User: What is the target, and where does the binder sit on it?

Target sequence: MPDGQHRSVFLVEDEVMIRMMVSDMLEELGYSVAAEAGDIDEAVRLVQCTEFDIAILDVNVNGKVISPVAEAVQMRNRPFVFATGYGVQGLPEKFRDRPTLQKPFQMETLARMIETTLKGVAA

Starting nanobody (VHH): EVQLLESGGGEVQPGGSLRLSCAASGFTLSTYLTSWYRQAPGKQREWVSTISFGGRTEYAESVKGRFTISRDNAKNTLYLQMSSLRAEDTAVYYCARFDFDKPAALNPDDRRVWGQGTLVTVKP

Model: The target is a response regulatory domain-containing protein from Alphaproteobacteria. The site centres on a helix bearing Met17, Ile18, Met20 and Met21, flanked by acidic Glu15, Asp24 and Glu36 and a loop containing Pro104. Numbering is sequential along each chain, with no antibody scheme. All structures and binding outcomes here come from computational prediction rather than measurement. Each variant is compared with the parent, the best design so far.

User: What happens on changing the binder's arginine 111 to phenylalanine?

Model: Predicted binding is about unchanged. Arg111, in CDR3, forms a salt bridge with target Glu15, whereas the uncharged ring finds no lasting partner. The bridge therefore seems to contribute little. The starting design remains the parent.

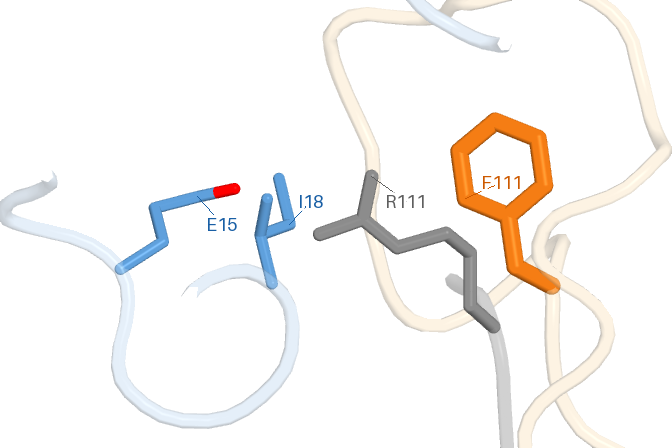
Arginine 111 (gray) to phenylalanine (orange), with target Glu15 and Ile18 in blue. Here and below, any dashes link polar atoms that lie close in one sampled model; the text counts only contacts that most of the models share.

User: And glutamate 58 to valine?

Model: This edit is expected to hurt and is not kept. Glu58, in CDR2, lies against target Met20, but the variant cannot be placed reliably on the target. A short, branched valine may be a poor substitute for glutamate's longer stem.

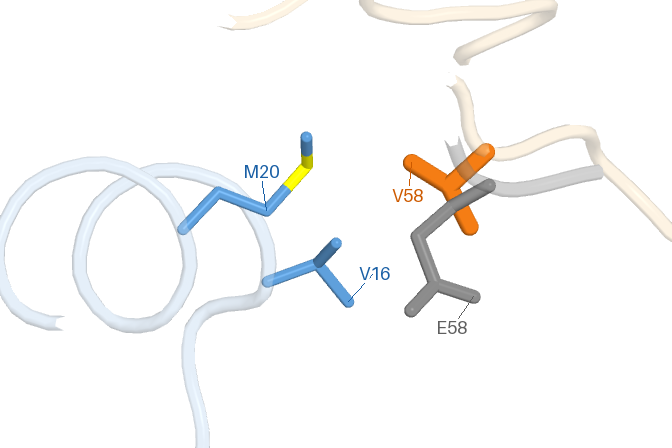
Glutamate 58 to valine, with target Val16 and Met20.

User: What about serine 52 to aspartate with phenylalanine 53 to leucine?

Model: Predicted binding is reduced, so the parent stays. In its CDR2, Ser52 and the backbone of Phe53 hydrogen-bond to target Asp24, while the ring rests on Met21 and Asp24. The variant has no dependable binding arrangement. Repulsion between the two aspartates is plausible, though losing the ring could also matter.

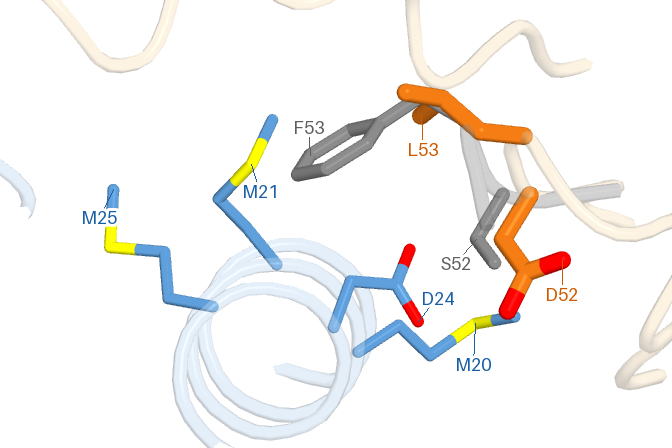
Serine 52 to aspartate and phenylalanine 53 to leucine, with target Met20, Met21, Asp24 and Met25.

User: Arginine 56 to asparagine, together with arginine 111 to lysine?

Model: The pair leaves predicted binding essentially unchanged and is not adopted. Salt bridges to target Glu36 and Glu15 both disappear: Asn56, in CDR2, only grazes target Met20, Asp24 and Glu27, and Lys111 holds no contact. Framework Trp47 gains one with target Val16. Neither bridge appears essential, perhaps because water competes well for exposed charges.

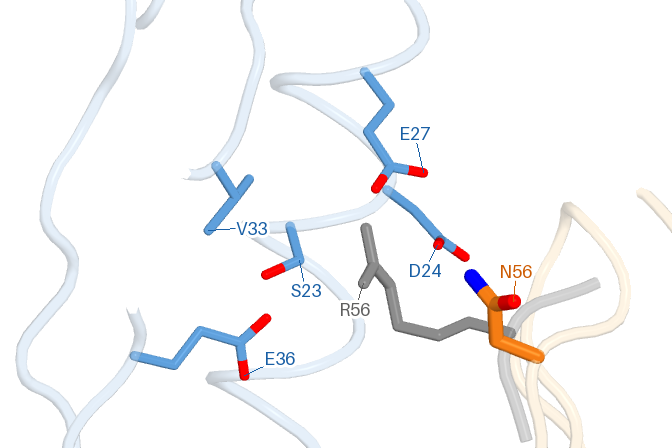
Arginine 56 to asparagine, with target Ser23, Asp24, Glu27, Val33 and Glu36.

User: How does arginine 56 to threonine fare with phenylalanine 98 to isoleucine?

Model: Together they are expected to hurt, and neither is kept. In the parent, Arg56 pairs with target Glu36 and CDR3's Phe98 presses on target Met17; the variant's placement is uncertain. Since the previous variant tolerates losing that bridge, the edit at 98 is the likelier cause, but it is not isolated.

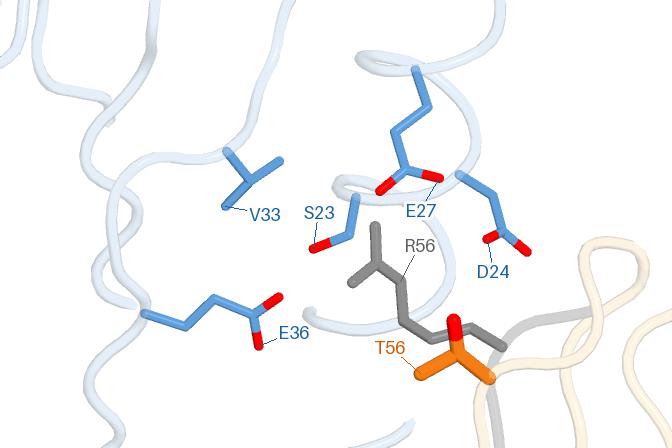
Arginine 56 to threonine, with target Ser23, Asp24, Glu27, Val33 and Glu36.

User: Glutamate 58 to tryptophan, plus lysine 102 to leucine?

Model: Predicted binding is much the same, and the parent stands. Trp58 meets target Met20 as glutamate does, suggesting that this contact needs no charge. Either residue at CDR3 position 102 merely brushes target Pro104. Binder Trp47 gains contact with target Met20, while binder Thr50 loses Met17.

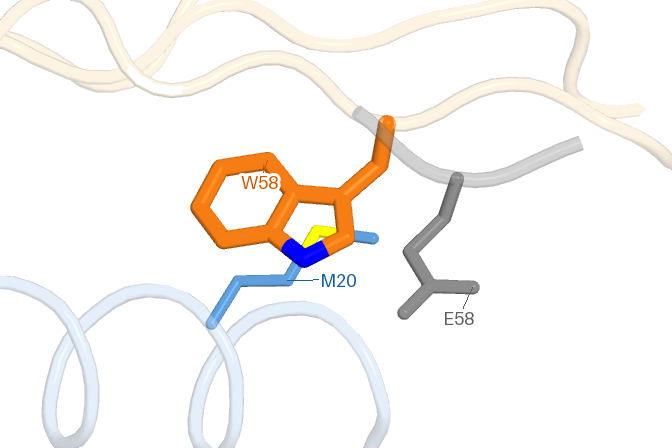
Glutamate 58 to tryptophan, with target Met20.

User: What of phenylalanine 53 to tryptophan and glycine 54 to tyrosine?

Model: These leave predicted binding about unchanged and are set aside. Trp53 retains the old contacts and adds target Met25. Tyr54 lies against target Asp24 and Glu27 but lacks glycine's backbone hydrogen bond to Asp24. The gains and the loss may cancel.

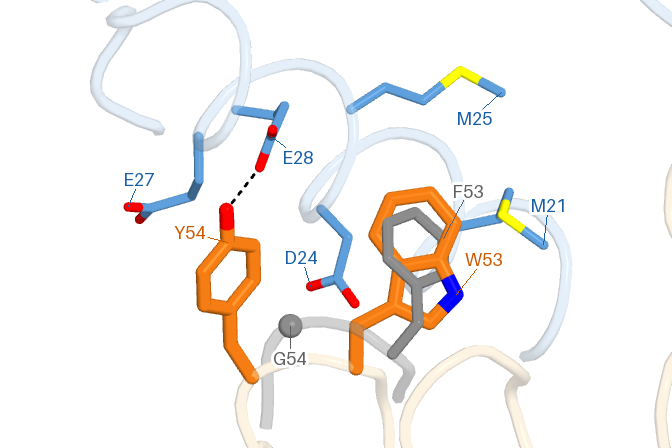
Phenylalanine 53 to tryptophan and glycine 54 to tyrosine, with target Met21, Asp24, Met25, Glu27 and Glu28.

User: And glutamate 58 to methionine with phenylalanine 98 to methionine?

Model: Predicted binding is reduced, so both are dropped. The original residues touch target Met20 and Met17 respectively, and the variant yields no trustworthy model of the complex. Flexible methionine may support target Met17 less well than a rigid ring, although either edit could be responsible.

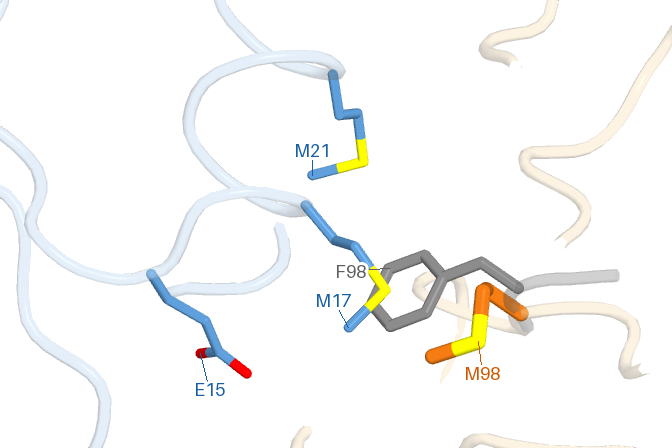
Phenylalanine 98 to methionine, with target Glu15, Met17 and Met21.

User: What does arginine 111 to lysine do alone?

Model: It makes no appreciable difference to predicted binding, and the parent is retained. Lysine keeps the charge but loses the bridge to target Glu15. The nanobody shifts, bringing its Trp47, Ser52 and Arg56 against target Val16, Met20 and Ser23 respectively. Again the bridge looks dispensable.

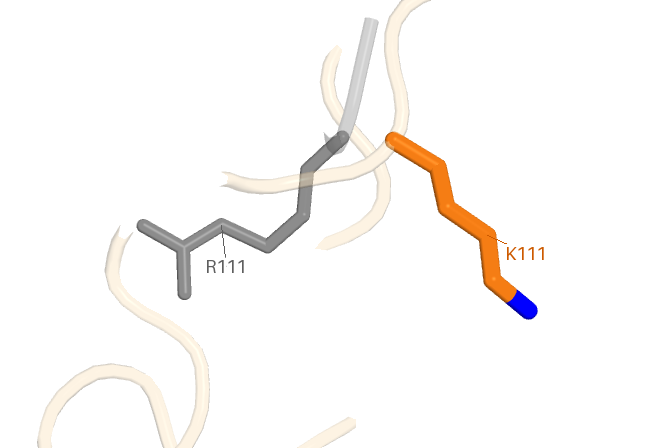
Arginine 111 to lysine, with the old binder overlaid on the new pose and no target residue near enough to draw.

User: Phenylalanine 100 to tryptophan, with arginine 112 to tyrosine?

Model: Predicted binding is greatly improved, and this CDR3 variant becomes the parent. Phe100 touches target Ile18, Met21 and Pro104. Trp100 keeps these, reaches Met25, Lys103 and Phe105, and hydrogen-bonds to the Phe105 backbone, which phenylalanine's ring cannot do. Tyr112 meets target Met17, whereas Arg112 has no stable partner, and binder Trp47 picks up target Val16. The larger ring plausibly fills the space between helix and loop, but the two edits share the credit.

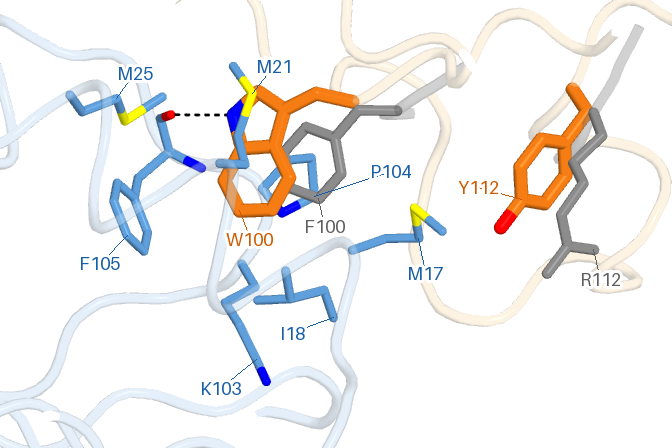
Phenylalanine 100 to tryptophan and arginine 112 to tyrosine, with target Met17, Ile18, Met21, Met25, Lys103, Pro104 and Phe105.

User: How about glutamate 58 to tyrosine and tryptophan 100 to tyrosine?

Model: That combination is expected to hurt and is not kept. Tyr58 still touches target Met20, but Tyr100 reaches only Ile18, Met21 and Pro104, without the bond to Phe105. Among other adjustments, binder Trp47 trades target Val16 for Met20. The smaller ring at 100 may explain the decline, though Tyr58 could contribute.

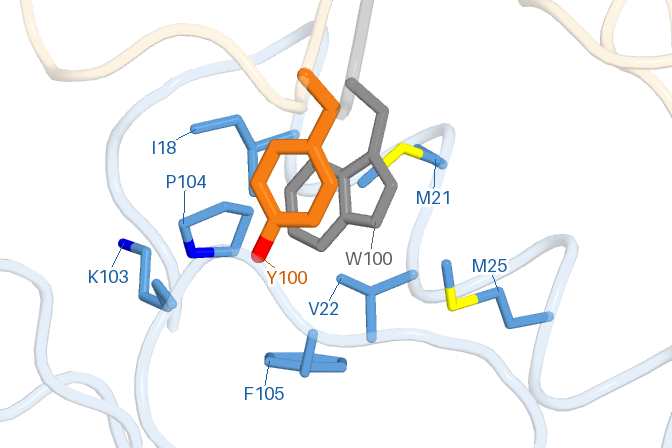
Tryptophan 100 to tyrosine, with target Ile18, Met21, Val22, Met25, Lys103, Pro104 and Phe105.

User: And glutamate 58 to tyrosine with alanine 104 to lysine?

Model: Here too predicted binding is reduced, leaving the parent in place. Tyr58 keeps target Met20, and CDR3's Lys104 skims target Glu15 and Tyr86, where alanine skims only Tyr86. Binder Phe98 gains target Ile18 and Met21, but Trp100 loses its bond to Phe105 and Trp47 loses Val16. Both Tyr58 variants lack these two interactions, so the cause cannot be pinned on lysine.

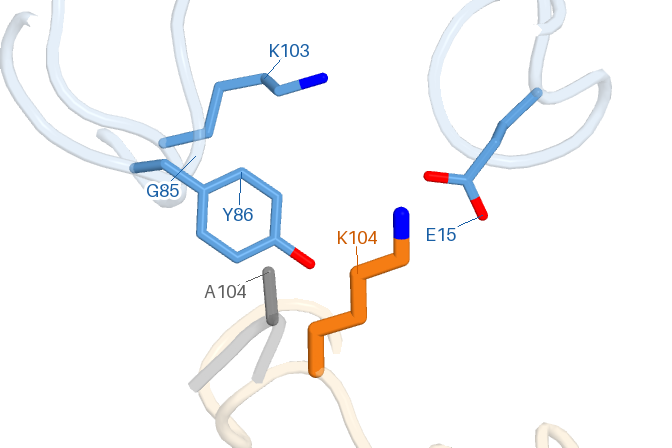
Alanine 104 to lysine, with target Glu15, Gly85, Tyr86 and Lys103.

User: Serine 35 to valine, along with phenylalanine 53 to tyrosine?

Model: These edits are expected to help, and both pass into the new parent. Ser35, in CDR1, hardly reaches target Met17, while nonpolar valine sits against it. Tyr53 keeps its contacts with target Met21 and Asp24, replaces packing against Met25 with a hydrogen bond to that residue's backbone, and adds another to Glu28. Either the hydrophobic contact or the new hydroxyl could supply the benefit.

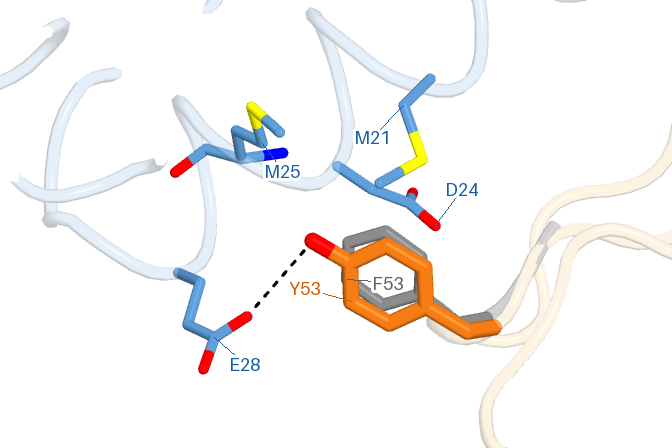
Phenylalanine 53 to tyrosine, with target Met21, Asp24, Met25 and Glu28.

User: What about threonine 50 to tryptophan and aspartate 101 to tryptophan?

Model: Predicted binding is sharply reduced, and the variant is discarded. Thr50, in CDR2, nestles against target Met17 and Met20, whereas Asp101, in CDR3, only grazes target Pro104. With both tryptophans, no reliable complex emerges. Crowding at position 50 is a reasonable but unproven explanation.

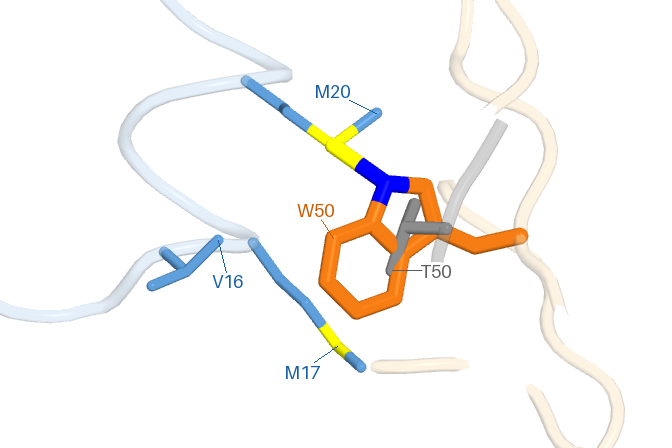
Threonine 50 to tryptophan, with target Val16, Met17 and Met20.

User: And proline 103 to isoleucine?

Model: With this single edit predicted binding is improved, making it the parent. Pro103, in CDR3, scarcely meets target Pro104, while isoleucine rests against target Ile18, Lys103 and Pro104. Its branched hydrocarbon probably extends the hydrophobic patch around binder Trp100, and removing proline may also let the loop adjust.

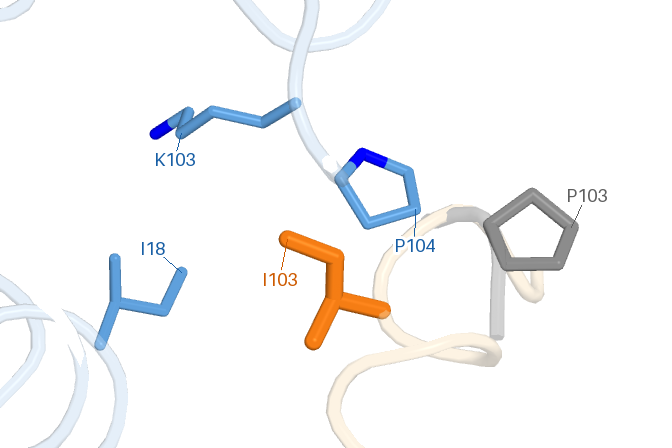
Proline 103 to isoleucine, with the old binder overlaid on the new pose beside target Ile18, Lys103 and Pro104.

User: What does tyrosine 53 to alanine do?

Model: Predicted binding is roughly unchanged, and the parent keeps tyrosine. Alanine gives up the ring's packing and the hydrogen bonds to target Met25 and Glu28, retaining only the backbone bond to Asp24. The side chain thus seems to add little, which hints that Val35 matters more in the earlier pair.

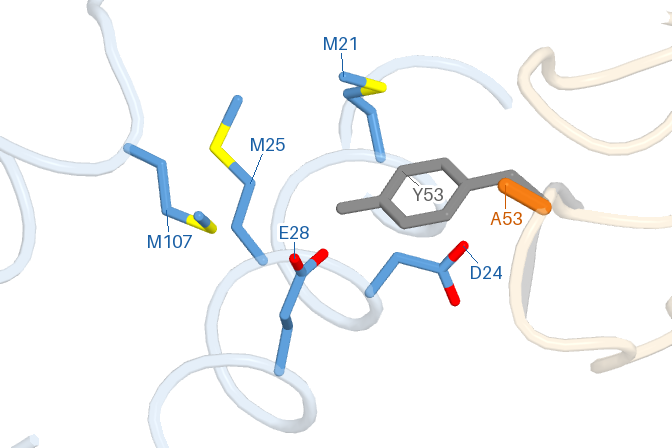
Tyrosine 53 to alanine, with target Met21, Asp24, Met25, Glu28 and Met107.

User: Threonine 50 to glutamine, with isoleucine 103 to tryptophan?

Model: This pair is expected to hurt badly and is not kept. Gln50 still touches target Met17 and Met20, and Trp103 adds target Gly85 to isoleucine's contacts. Despite some gains elsewhere, binder Trp47 loses target Val16 and Met17, and Tyr53 loses Met21. The larger residues may push the central surfaces apart. Both variants that enlarge Thr50 fare very poorly, though neither isolates it.

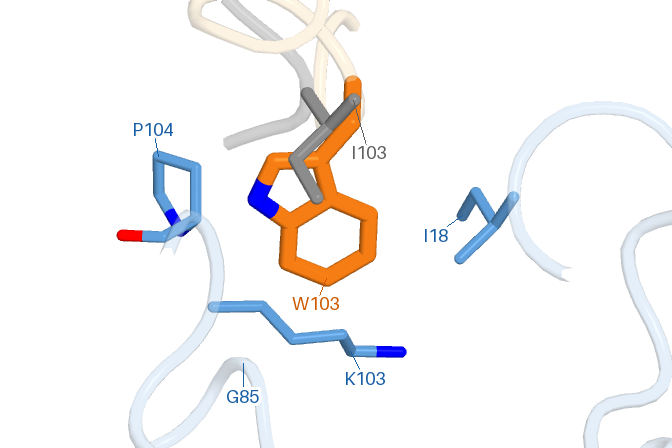
Isoleucine 103 to tryptophan, with target Ile18, Gly85, Lys103 and Pro104.

User: And glycine 54 to isoleucine with phenylalanine 98 to leucine?

Model: Predicted binding stays about level, so the parent remains. Ile54 preserves the backbone bond to target Asp24 and lies against Asp24, Glu27 and Glu28. Leu98 contacts target Met21 instead of Met17, and binder Tyr53 and Leu106 gain packing with target Glu28 and Tyr86. The contacts do not explain why these additions bring no benefit.

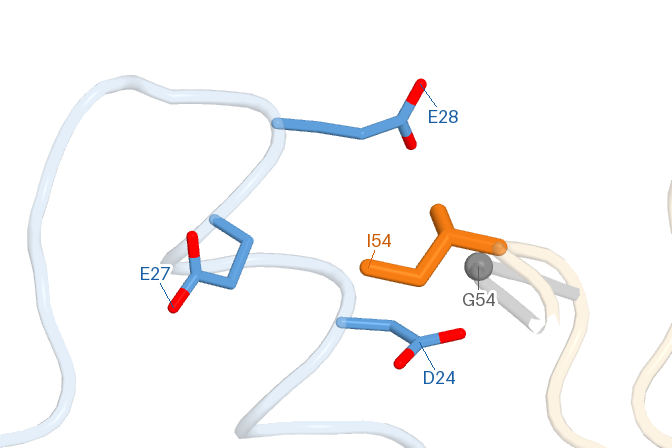
Glycine 54 to isoleucine, with target Asp24, Glu27 and Glu28.

User: Which design is best overall?

Model: It combines serine 35 to valine, phenylalanine 53 to tyrosine, phenylalanine 100 to tryptophan, proline 103 to isoleucine and arginine 112 to tyrosine. Its predicted binding is greatly improved over the start, and its interface is modelled with confidence.

Its sequence: EVQLLESGGGEVQPGGSLRLSCAASGFTLSTYLTVWYRQAPGKQREWVSTISYGGRTEYAESVKGRFTISRDNAKNTLYLQMSSLRAEDTAVYYCARFDWDKIAALNPDDRYVWGQGTLVTVKP

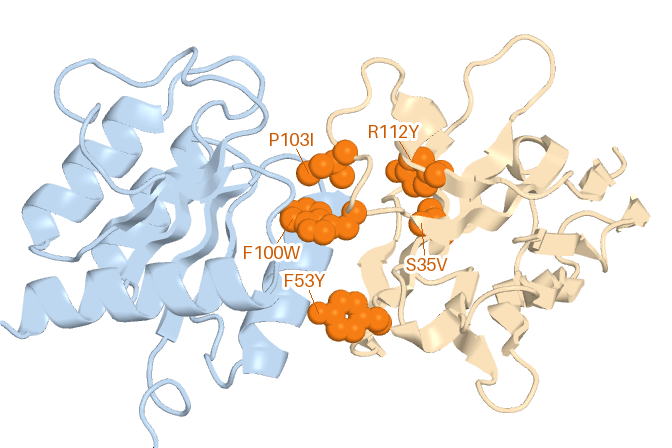
The whole final complex, with the target pale blue, the binder pale orange and side chains that differ from the start as orange spheres.

User: What does this target want from a binder?

Model: The predictions favor close hydrophobic cover of target Met17, Met20 and Met21, supplied by binder Leu33, Val35, Trp47, a compact Thr50 and Phe98. Toward the target's Pro104 loop, they favor isoleucine at 103 and tryptophan at 100, whose large ring also donates a hydrogen bond to target Phe105. Binder Tyr112 accompanies Trp100 but has no steady contact in the final model. At target Asp24, the favored design keeps hydrogen bonds from binder Ser52 and the backbone at 53 and 54. The side chains at 53 and 54 and the outer salt bridges appear more negotiable.

The predictions disfavor valine at binder position 58. On the weaker evidence of paired edits, they also argue against larger residues at 50, aspartate at 52, tyrosine at 58 or 100, and isoleucine or methionine at 98. Extra contacts alone do not ensure better predicted binding: added bulk seems useful only where it fits without disturbing the packing around the target's methionines.